# Sequence Changes at the Interface Between an Antibody Fv and an OB Domain-Containing Protein

The target is an OB domain-containing protein from *Bowdeniella*. Prefixes H: and L: mark the binder's heavy and light chains; residues without a prefix belong to the target. Numbering runs sequentially along each chain.

Target sequence: MATSTQHGLPIAEVHPRMRARVAGRVSAVTYRPESRNPQLRARLTDSSGSLDLVFHGRREIAGITPGRHLIATGTVYEENGDIVIFDPEYRLLPSGSLDL

Starting binder sequence: VH: DVQLQESGPSLVKPSQTLSLTCSVTGDLGSSKILSWIRKFPGNRLEYMGYVTLSGYTRYNPSLKSRISITRDTSKNQYYLDLNSVTTEDTATYYCANRYLSYWGQGTLVTVSA VL: DIVLTQSPATLSVTPGNSVSLSCRASQSVDEFLHWYQQKSHESPRLLIKFASTLVSGIPSRFSGSGSGTDFTLSINSVETEDFGMYFCQQHRKVLRTFGGGTKLEIK

Here is the predicted structure of the unmutated complex.
């Protein structure tokens, strides 16, 4: 897994209102089917903590599955005490089958 | 609601290790980050570093290899160790949550021969 | 390190008058500048977060403004309970730093 300092901040060090780049492994994916505003949530985890990546308007995104490593960039928000990034830019990393 | 309480010796001799405990009642919040800050005589505040529930740490470079922040999740306690202290380490020591919005009452530690 | 310079070091004011406290950063901290009050024998108390957002429970006579490098804490109609130390603190970088403080005292 790429270190958070190589690809951005440790997740523990992001805060609301900053634009941040974080890297980690997807630890969970959930889908919230609302009639007007469905959400796909991917929990991104690094050695320092976790945050949620929230994508609107999608049931699934190719490659965003548990075990995938990725880099995400976007504005950090706080939602019900949780740290989230809505509709981030992201890049999938080739790391799901081998540890570097 | 969270409550933070620092504890430890108030007097430490030079060259010894300063060891403090932060006891937490309630929940630090979703991030579970605990910070240590100290205030020197003359009102200068210095952020010392943090530890997460998973044990990830980040330290102020000015403290370099002298500082260690650890935790015991079963006791909801967090620890500060500062090695090889000098009189310049005399300060009031505080623990605080991630956003520095909840602070303990502080504990004065004097380093003196 | 990002250095925060607070001025004045001491500000004497008659209750009822209004004051402004300055914090200047050595480099831009965007909006990631926070204000604290610390009275004798108390812990720091967060007043303003993100330069201008008043913390819940803090009296509305407190306000903050600025972005980048120049920030101001304003207190309209100072009350006797407002005397004490005021610190600014930046969280733009991982290494948080604090200003040297402004002492607000009765004239």
């Amino acid at each position: 897994m790429a270190t958070s300092t190589q690809h951005g901040l440790p997740i523990a060090e992001v805060h609301p209102r900053m634009r941040a780049r974080v890297a980690g492994r997807v630890s969970a994916v959930t889908y919230r089917p609302e009639s007007r505003n469905p959400q796909l949530r991917a929990r991104l985890t690094d050695s320092s903590g976790s945050l949620d990546l929230v994508f609107h308007g999608r049931r699934e995104i190719a490659g965003i599955t548990p075990g995938r490593h990725l880099i995400a960039t976007g504005t950090v928000y706080e939602e019900n005490g949780d740290i989230v990034i809505f509709d981030p830019e992201y890049r999938l990393l080739p790391s799901g089958s081998l540890d570097l | 609601d969270v409550q933070l309480q620092e504890s430890g010796p108030s007097l430490v001799k030079p060259s010894q290790t300063l060891s403090l405990t932060c006891s937490v009642t309630g929940d630090l919040g979703s991030s579970k980050i605990l910070s240590w800050i100290r205030k020197f005589p003359g009102n200068r505040l210095e952020y010392m570093g943090y530890v997460t529930l998973s044990g990830y740490t980040r330290y102020n470079p000015s403290l370099k290899s002298r500082i260690s922040i650890t935790r015991d999740t079963s006791k909801n306690q967090y620890y500060l160790d500062l090695n090889s202290v000098t009189t310049e380490d005399t300060a009031t020591y505080y623990c605080a949550n991630r956003y520095l919005s909840y602070w303990g009452q502080g504990t004065l530690v004097t380093v003196s021969a | 390190d990002i250095v925060l310079t607070q001025s004045p070091a001491t500000l004497s004011v008659t209750p009822g008058n209004s004051v402004s406290l300055s914090c200047r950063a050595s480099q831009s901290v965007d909006e990631f500048l926070h204000w604290y009050q610390q009275k004798s024998h108390e812990s720091p108390r967060l007043l303003i977060k993100f330069a201008s957002t008043l913390v819940s429970g803090i009296p509305s006579r407190f306000s903050g403004s600025g972005s980048g490098t120049d920030f101001t804490l304003s207190i309209n109609s100072v009350e006797t309970e407002d005397f004490g130390m005021y610190f600014c603190q930046q969280h733009r970088k991982v290494l948080r730093t604090f200003g040297g403080g402004t002492k607000l005292e009765i004239k």

All structures and all changes in binding described here are computed, not measured.

## 1. H:Y50→N, H:R58→Y and H:Y99→E

The combination H:Y50→N, H:R58→Y and H:Y99→E is predicted to be strongly unfavorable for binding. In the template, H:Y50 (CDR-H2) lies against A12 and E13 and hydrogen-bonds to E13, H:R58 (CDR-H2) forms a salt bridge with E13, and H:Y99 (CDR-H3) rests on P16. The model of the variant gives no reliable placement, so its new contacts cannot be read. Losing the positive charge opposite E13 probably contributes, but the three mutations are not separated. The starting design remains the template.

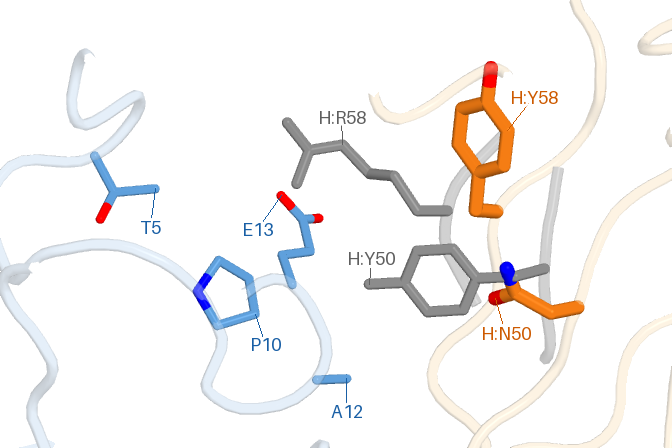
Close-up of H:Y50→N and H:R58→Y with target residues T5, P10, A12 and E13; the old side chain is gray, the new one orange and the target blue. Here and below, any dashes link polar atoms that lie close in one sampled model; the discussion ignores those that don't recur across predictions.

## 2. H:L53→D, H:S101→D and L:T53→E

The variant H:L53→D, H:S101→D, L:T53→E gives a predicted affinity gain. H:53 (CDR-H2) and H:101 (CDR-H3) have no steady target contact before or after. At L:53 (CDR-L2), threonine's hydrogen bond to R17 becomes a salt bridge from glutamate. Opposite charges plausibly suit this pairing, although the contribution of the two aspartates is unresolved. All three mutations enter the template.

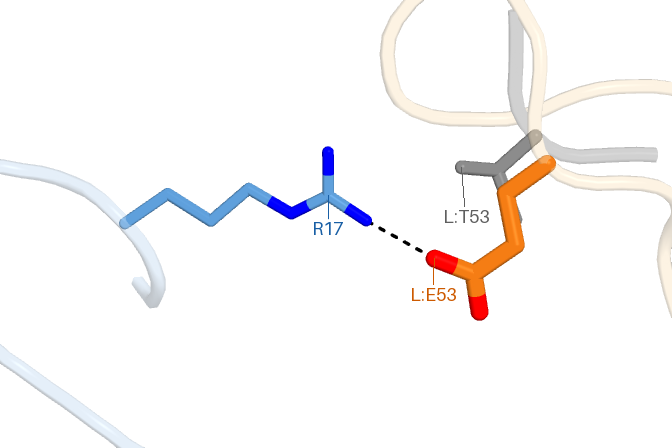
Close-up of L:T53→E with target residue R17.

## 3. H:Y99→T, H:D101→A and L:E53→T

Following H:Y99→T, H:D101→A and L:E53→T, binding to the target is predicted to be greatly reduced. H:Y99 loses its contact with P16, and threonine finds no steady replacement. H:101 stays clear of the target in both forms, while L:E53 exchanges its salt bridge with R17 for a hydrogen bond. H:S30 gains a contact with D82. The loss of a large aromatic surface at H:99 is a likely factor, but the mutations are tested only together. The template is unchanged.

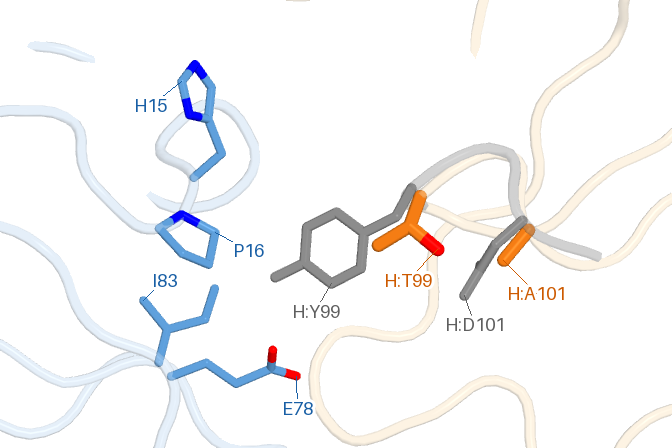
Close-up of H:Y99→T and H:D101→A with target residues H15, P16, E78 and I83.

## 4. H:S31→G and L:H91→F

Following H:S31→G and L:H91→F, the modelled binder–target complex shows improved binding. H:S31 (CDR-H1) had only a marginal contact with I83, which glycine gives up. L:91 (CDR-L3) keeps its backbone hydrogen bond to H15 and its side-chain contact with the same residue. Elsewhere, H:R98 gains a hydrogen bond to the backbone of I11, and H:Y99 now also touches H15. Phenylalanine may suit L:91 because it is aromatic and less polar than histidine. Both mutations are carried forward.

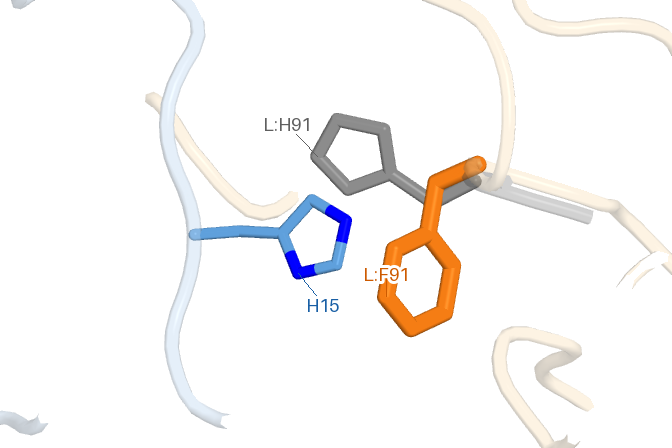
Close-up of L:H91→F with target residue H15.

## 5. H:S54→T, H:Y99→G and L:F91→Y

The combination H:S54→T, H:Y99→G and L:F91→Y is predicted to be strongly unfavorable for binding. H:T54 (CDR-H2) preserves serine's hydrogen bond to the backbone of S47, and H:T52 gains one to the backbone of S48. L:Y91 still lies against H15 but loses the backbone hydrogen bond. Glycine at H:99 abandons H15 and P16, and H:R98 loses its hydrogen bond to I11 and its contact with A12. The missing side chain at H:99 is a plausible main cause, though not an isolated one. The template stands.

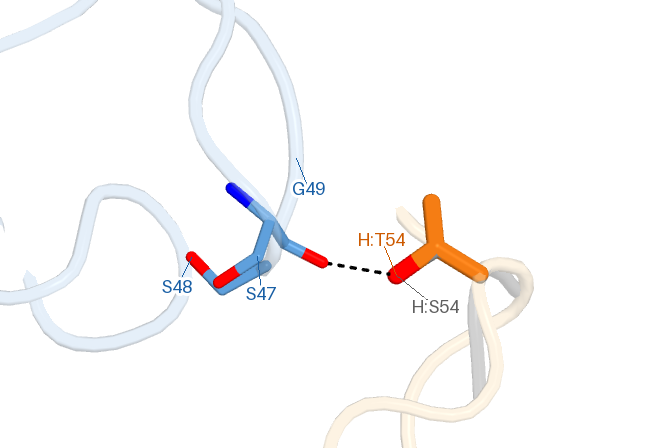
Close-up of H:S54→T with target residues S47, S48 and G49.

## 6. H:T52→S, H:D53→H and L:E53→T

The variant H:T52→S, H:D53→H, L:E53→T gives predicted affinity parity. H:S52 (CDR-H2) gains a hydrogen bond to the backbone of S48, where threonine had only slight contact with A12 and S48. H:53 remains without a steady target contact. L:T53 replaces the salt bridge to R17 with a hydrogen bond, while L:E31 (CDR-L1) forms a salt bridge to R17 instead. That substitution of one acid for another may help to balance the change. The template is kept.

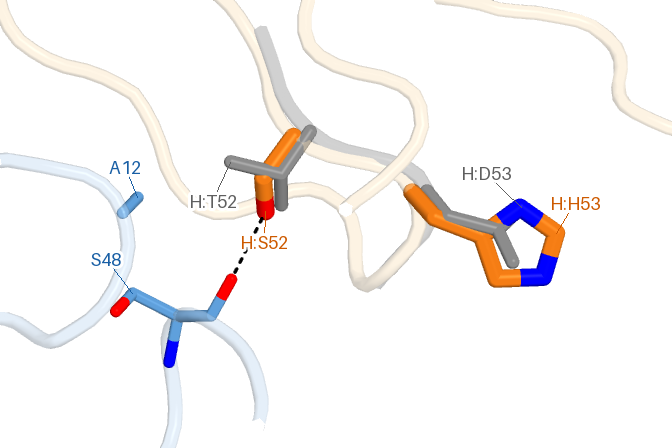
Close-up of H:T52→S and H:D53→H with target residues A12 and S48.

## 7. H:Y56→A, H:R98→V and L:F50→H

Following H:Y56→A, H:R98→V and L:F50→H, binding to the target is predicted to be greatly reduced. In the template, H:Y56 (CDR-H2) covers P10, S47 and S48; H:R98 (CDR-H3) hydrogen-bonds to the backbone of I11, A12 and V14 and touches A12 and I83; L:F50 (CDR-L2) lies against P16 and R17. The variant's pose is too uncertain to interpret. Valine cannot make arginine's side-chain hydrogen bonds, a likely but unisolated cost. None of the mutations is retained.

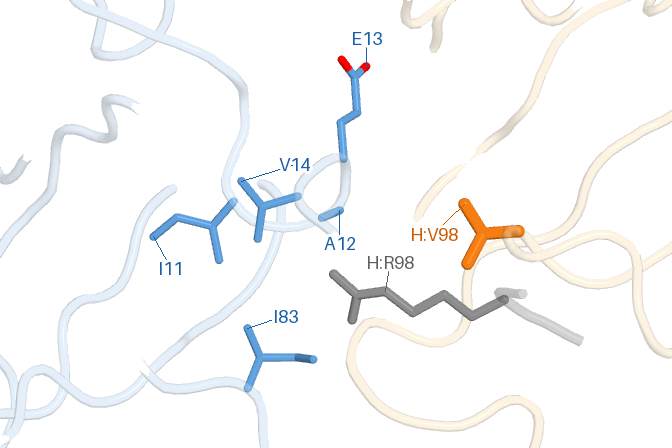
Close-up of H:R98→V with target residues I11, A12, E13, V14 and I83.

## 8. H:S30→D and H:Y99→A

Following H:S30→D and H:Y99→A, the modelled binder–target complex shows severely impaired binding. H:S30 (CDR-H1) rests on I83 in the template; aspartate makes only faint contact with G81 and I83. Alanine at H:99 reaches neither H15 nor P16, and H:R98 again loses its hydrogen bond to I11 and its contact with A12. The small side chain at H:99 probably leaves too little surface, but the share due to H:S30→D is unknown. The template does not change.

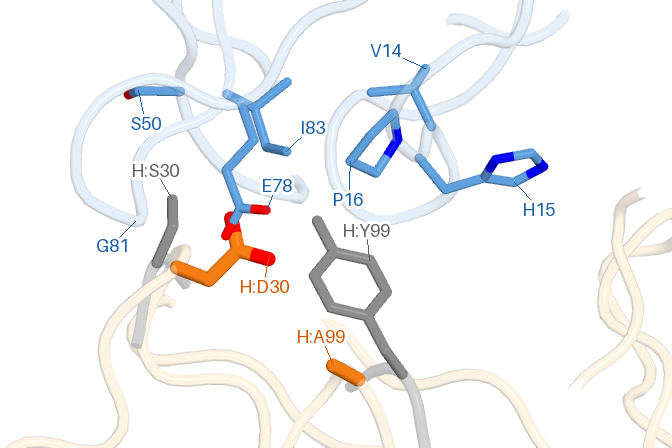
Close-up of H:Y99→A and H:S30→D with target residues V14, H15, P16, S50, E78, G81 and I83.

## 9. H:S30→R and L:F91→L

The pair H:S30→R and L:F91→L is predicted to be strongly unfavorable for binding. H:R30 moves from I83 to D82, and L:L91 retains both its backbone hydrogen bond and its side-chain contact with H15. L:E31 gains a salt bridge with R17, but H:R98 loses its hydrogen bond to I11 and its contact with A12. These changes do not clearly explain the size of the loss or assign it to either mutation. The template carries on as before.

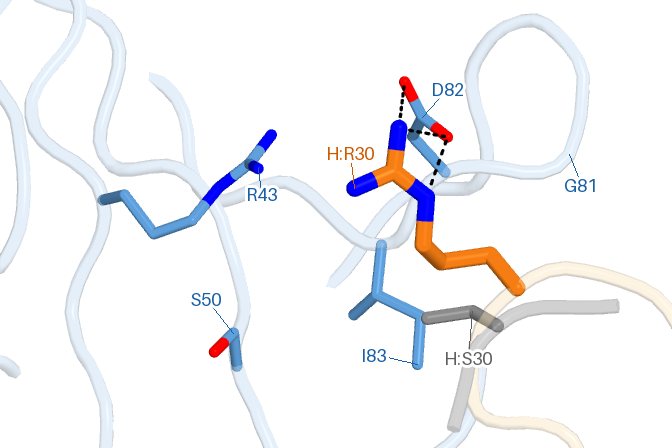
Close-up of H:S30→R with target residues R43, S50, G81, D82 and I83.

## 10. H:S54→D, L:E31→S and L:F50→Y

The variant H:S54→D, L:E31→S, L:F50→Y gives a large predicted affinity loss. Before mutation, H:S54 hydrogen-bonds to the backbone of S47, L:E31 has slight contact with R17, and L:F50 lies against P16 and R17. No dependable pose emerges for the variant, so the fate of these contacts is unknown. Removing a negative charge near R17 may hurt, but the mutations cannot be separated. The template is retained.

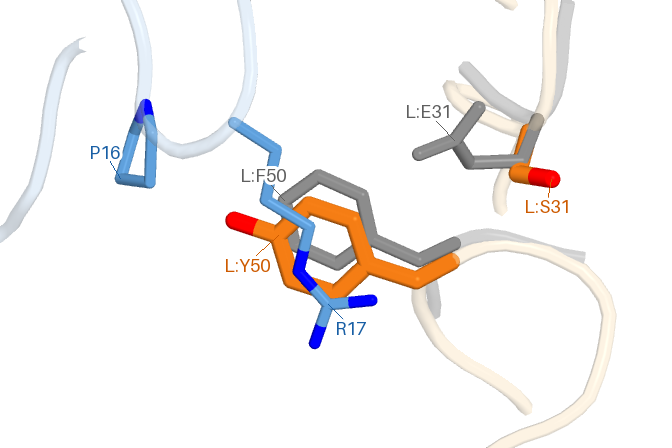
Close-up of L:F50→Y and L:E31→S, with the variant laid onto the earlier design's pose, and target residues P16 and R17.

## 11. H:R58→Y, H:Y99→T and L:E53→T

Following H:R58→Y, H:Y99→T and L:E53→T, binding to the target is predicted to be greatly reduced. H:Y58 has no steady contact in place of arginine's salt bridge with E13, and H:T99 loses H15 and P16. L:T53 hydrogen-bonds to R17 instead of forming a salt bridge, while L:E31 supplies one. H:R98 loses its hydrogen bond to I11 and its contact with A12. The uncompensated loss of charge pairing at E13 is a plausible contributor alongside the change at H:99. The template stays in place.

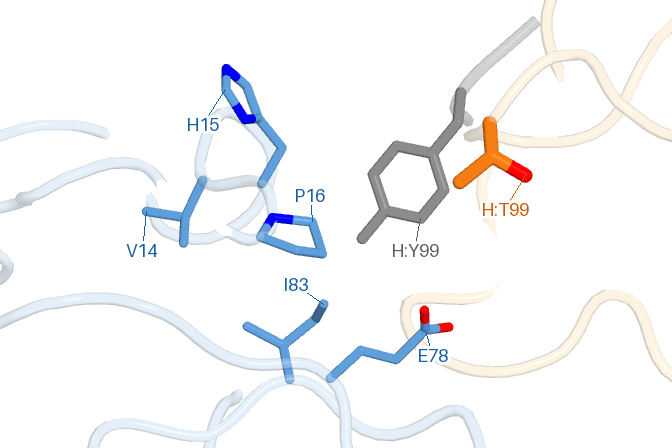
Close-up of H:Y99→T with target residues V14, H15, P16, E78 and I83.

## 12. H:S54→Q, H:Y99→F and L:V94→A

Following H:S54→Q, H:Y99→F and L:V94→A, the modelled binder–target complex shows improved binding. H:Q54 gives up serine's hydrogen bond to S47 and keeps only slight contact there. H:F99 holds H15 and P16 and adds I83, while L:A94 (CDR-L3) still touches E13. The less polar aromatic ring at H:99 plausibly suits this surface, although the mutations arrive together. All three join the template.

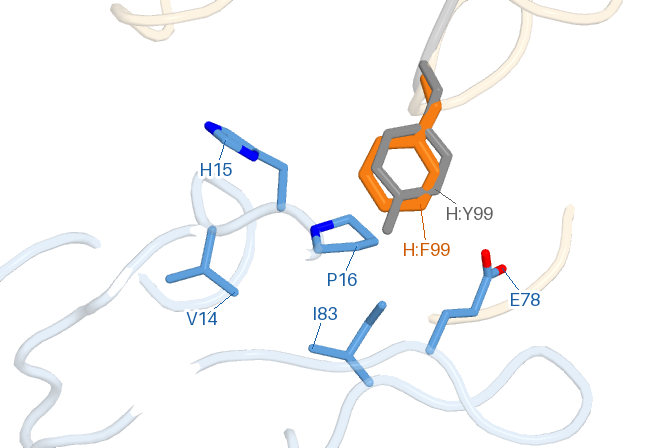
Close-up of H:Y99→F with target residues V14, H15, P16, E78 and I83.

## 13. H:F99→H and L:F91→Y

The pair H:F99→H and L:F91→Y is predicted to be unfavorable for binding. H:H99 loses its contacts with H15 and I83, leaving slight ones with P16 and E78. L:Y91 keeps both its backbone hydrogen bond and its side-chain contact with H15. Histidine's greater polarity may explain the weaker fit at H:99, with some doubt left by the second mutation. The template is unaltered.

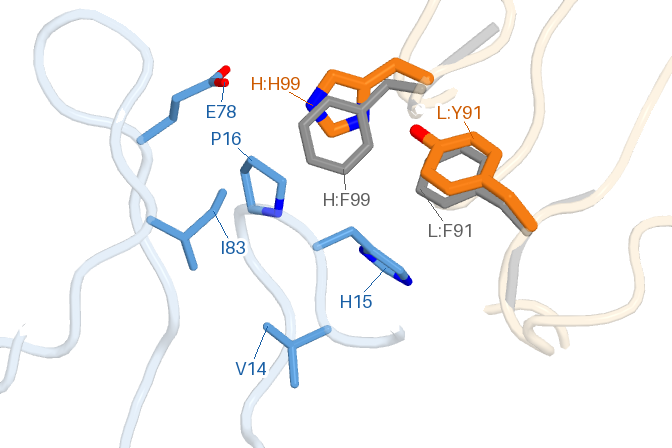
Close-up of H:F99→H and L:F91→Y with target residues V14, H15, P16, E78 and I83.

## 14. H:T52→R and L:F50→L

The variant H:T52→R, L:F50→L gives a large predicted affinity loss. H:T52 has slight contact with A12 and S48, and L:F50 lies against P16 and R17. The variant has no trustworthy modelled pose. Arginine's much larger, charged side chain may be poorly accommodated at H:52, but loss of the aromatic ring at L:50 is an equally open explanation. The template persists.

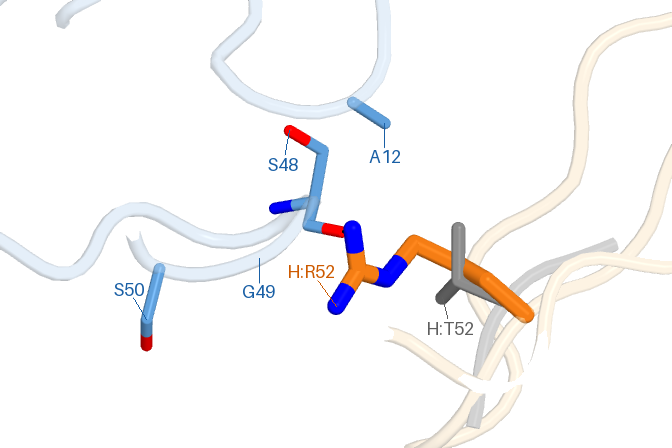
Close-up of H:T52→R with target residues A12, S48, G49 and S50.

## 15. H:Y50→L and L:F91→L

Following H:Y50→L and L:F91→L, binding to the target is predicted to be reduced. H:L50 loses contact with A12 and the hydrogen bond to E13. H:Y56 takes over both roles but leaves S47, and H:S30 gains a backbone-to-backbone hydrogen bond with G81. L:L91 keeps its contacts with H15. Leucine cannot hydrogen-bond through its side chain, a probable cost at H:50 that the rearrangement does not offset. The template is preserved.

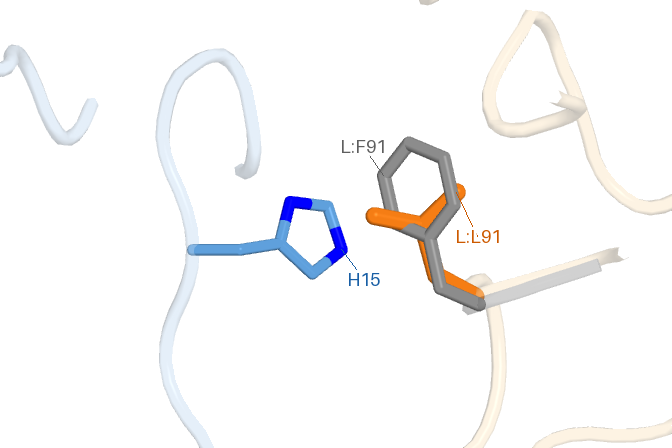
Close-up of L:F91→L with target residue H15.

## 16. H:S30→V, H:Y50→F and L:F91→I

Following H:S30→V, H:Y50→F and L:F91→I, the modelled binder–target complex shows severely impaired binding. H:V30 gains firmer contact with E78, G81 and I83, and H:Q54 reaches G49. H:F50, however, touches A12 and E13 only lightly, without the hydrogen bond. H:Y56 again shifts to A12 and E13 and leaves S47. L:I91 keeps only its backbone hydrogen bond to H15, and H:F99 also loses H15. The missing hydroxyl at H:50 is a likely contributor, not an isolated cause. The template from design 12 is therefore the overall best, with predicted binding far better than that of the starting design.

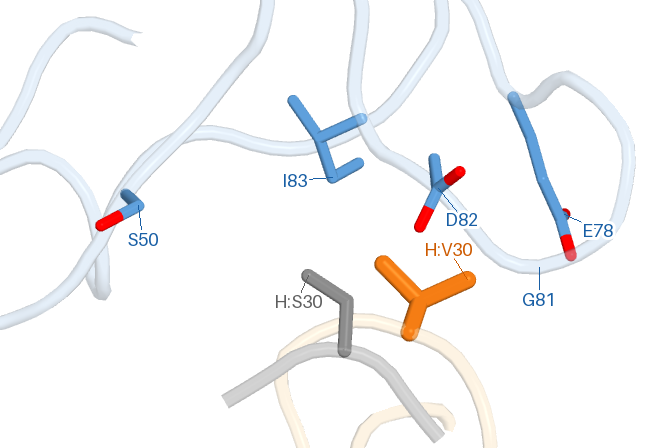
Close-up of H:S30→V with target residues S50, E78, G81, D82 and I83.

Final binder sequence: VH: DVQLQESGPSLVKPSQTLSLTCSVTGDLGSGKILSWIRKFPGNRLEYMGYVTDQGYTRYNPSLKSRISITRDTSKNQYYLDLNSVTTEDTATYYCANRFLDYWGQGTLVTVSA VL: DIVLTQSPATLSVTPGNSVSLSCRASQSVDEFLHWYQQKSHESPRLLIKFASELVSGIPSRFSGSGSGTDFTLSINSVETEDFGMYFCQQFRKALRTFGGGTKLEIK

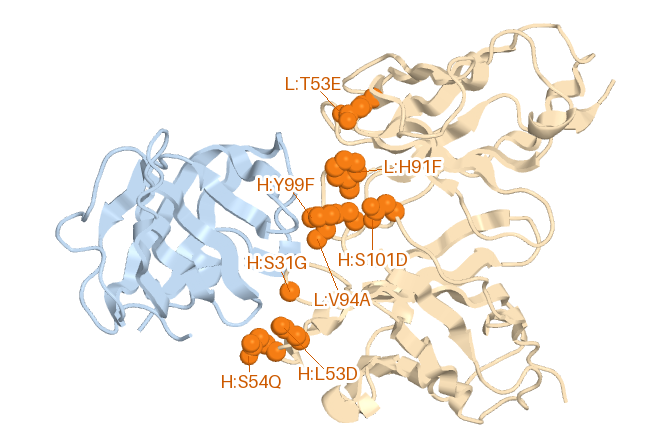
The whole final complex, with the target pale blue, the binder pale orange and the side chains that differ from the start shown as orange spheres.

## What this target wants from a binder

The predictions favor a large, largely nonpolar aromatic at H:99, against H15, P16 and I83. Phenylalanine appears in the best design; threonine, glycine, alanine, glutamate and histidine all occur in losing combinations. At L:91, phenylalanine is likewise favored beside H15, but tyrosine, leucine and isoleucine were never tested alone.

E13 appears to want a positive charge from H:R58 and a hydrogen-bonding aromatic at H:Y50. H:R98 should probably stay, since its side chain reaches the backbone of I11, A12 and V14. H:Y56 covers P10, S47 and S48, and L:F50 covers P16 and R17; keeping both aromatics is prudent, though neither is isolated.

R17 favors an acidic partner. Glutamate at L:53 provides one, but threonine there can reach parity in a combination where L:E31 forms the salt bridge.

H:54 is less clear: glutamine is accepted in the best design despite losing a hydrogen bond. H:52 tolerates serine in a neutral combination, whereas arginine appears in a losing one. At H:30, no replacement for serine helps in the combinations tried, even when valine adds contacts. The predictions therefore advise against small or polar residues at H:99, loss of charge at H:58, and judging a mutation by its contact gains alone.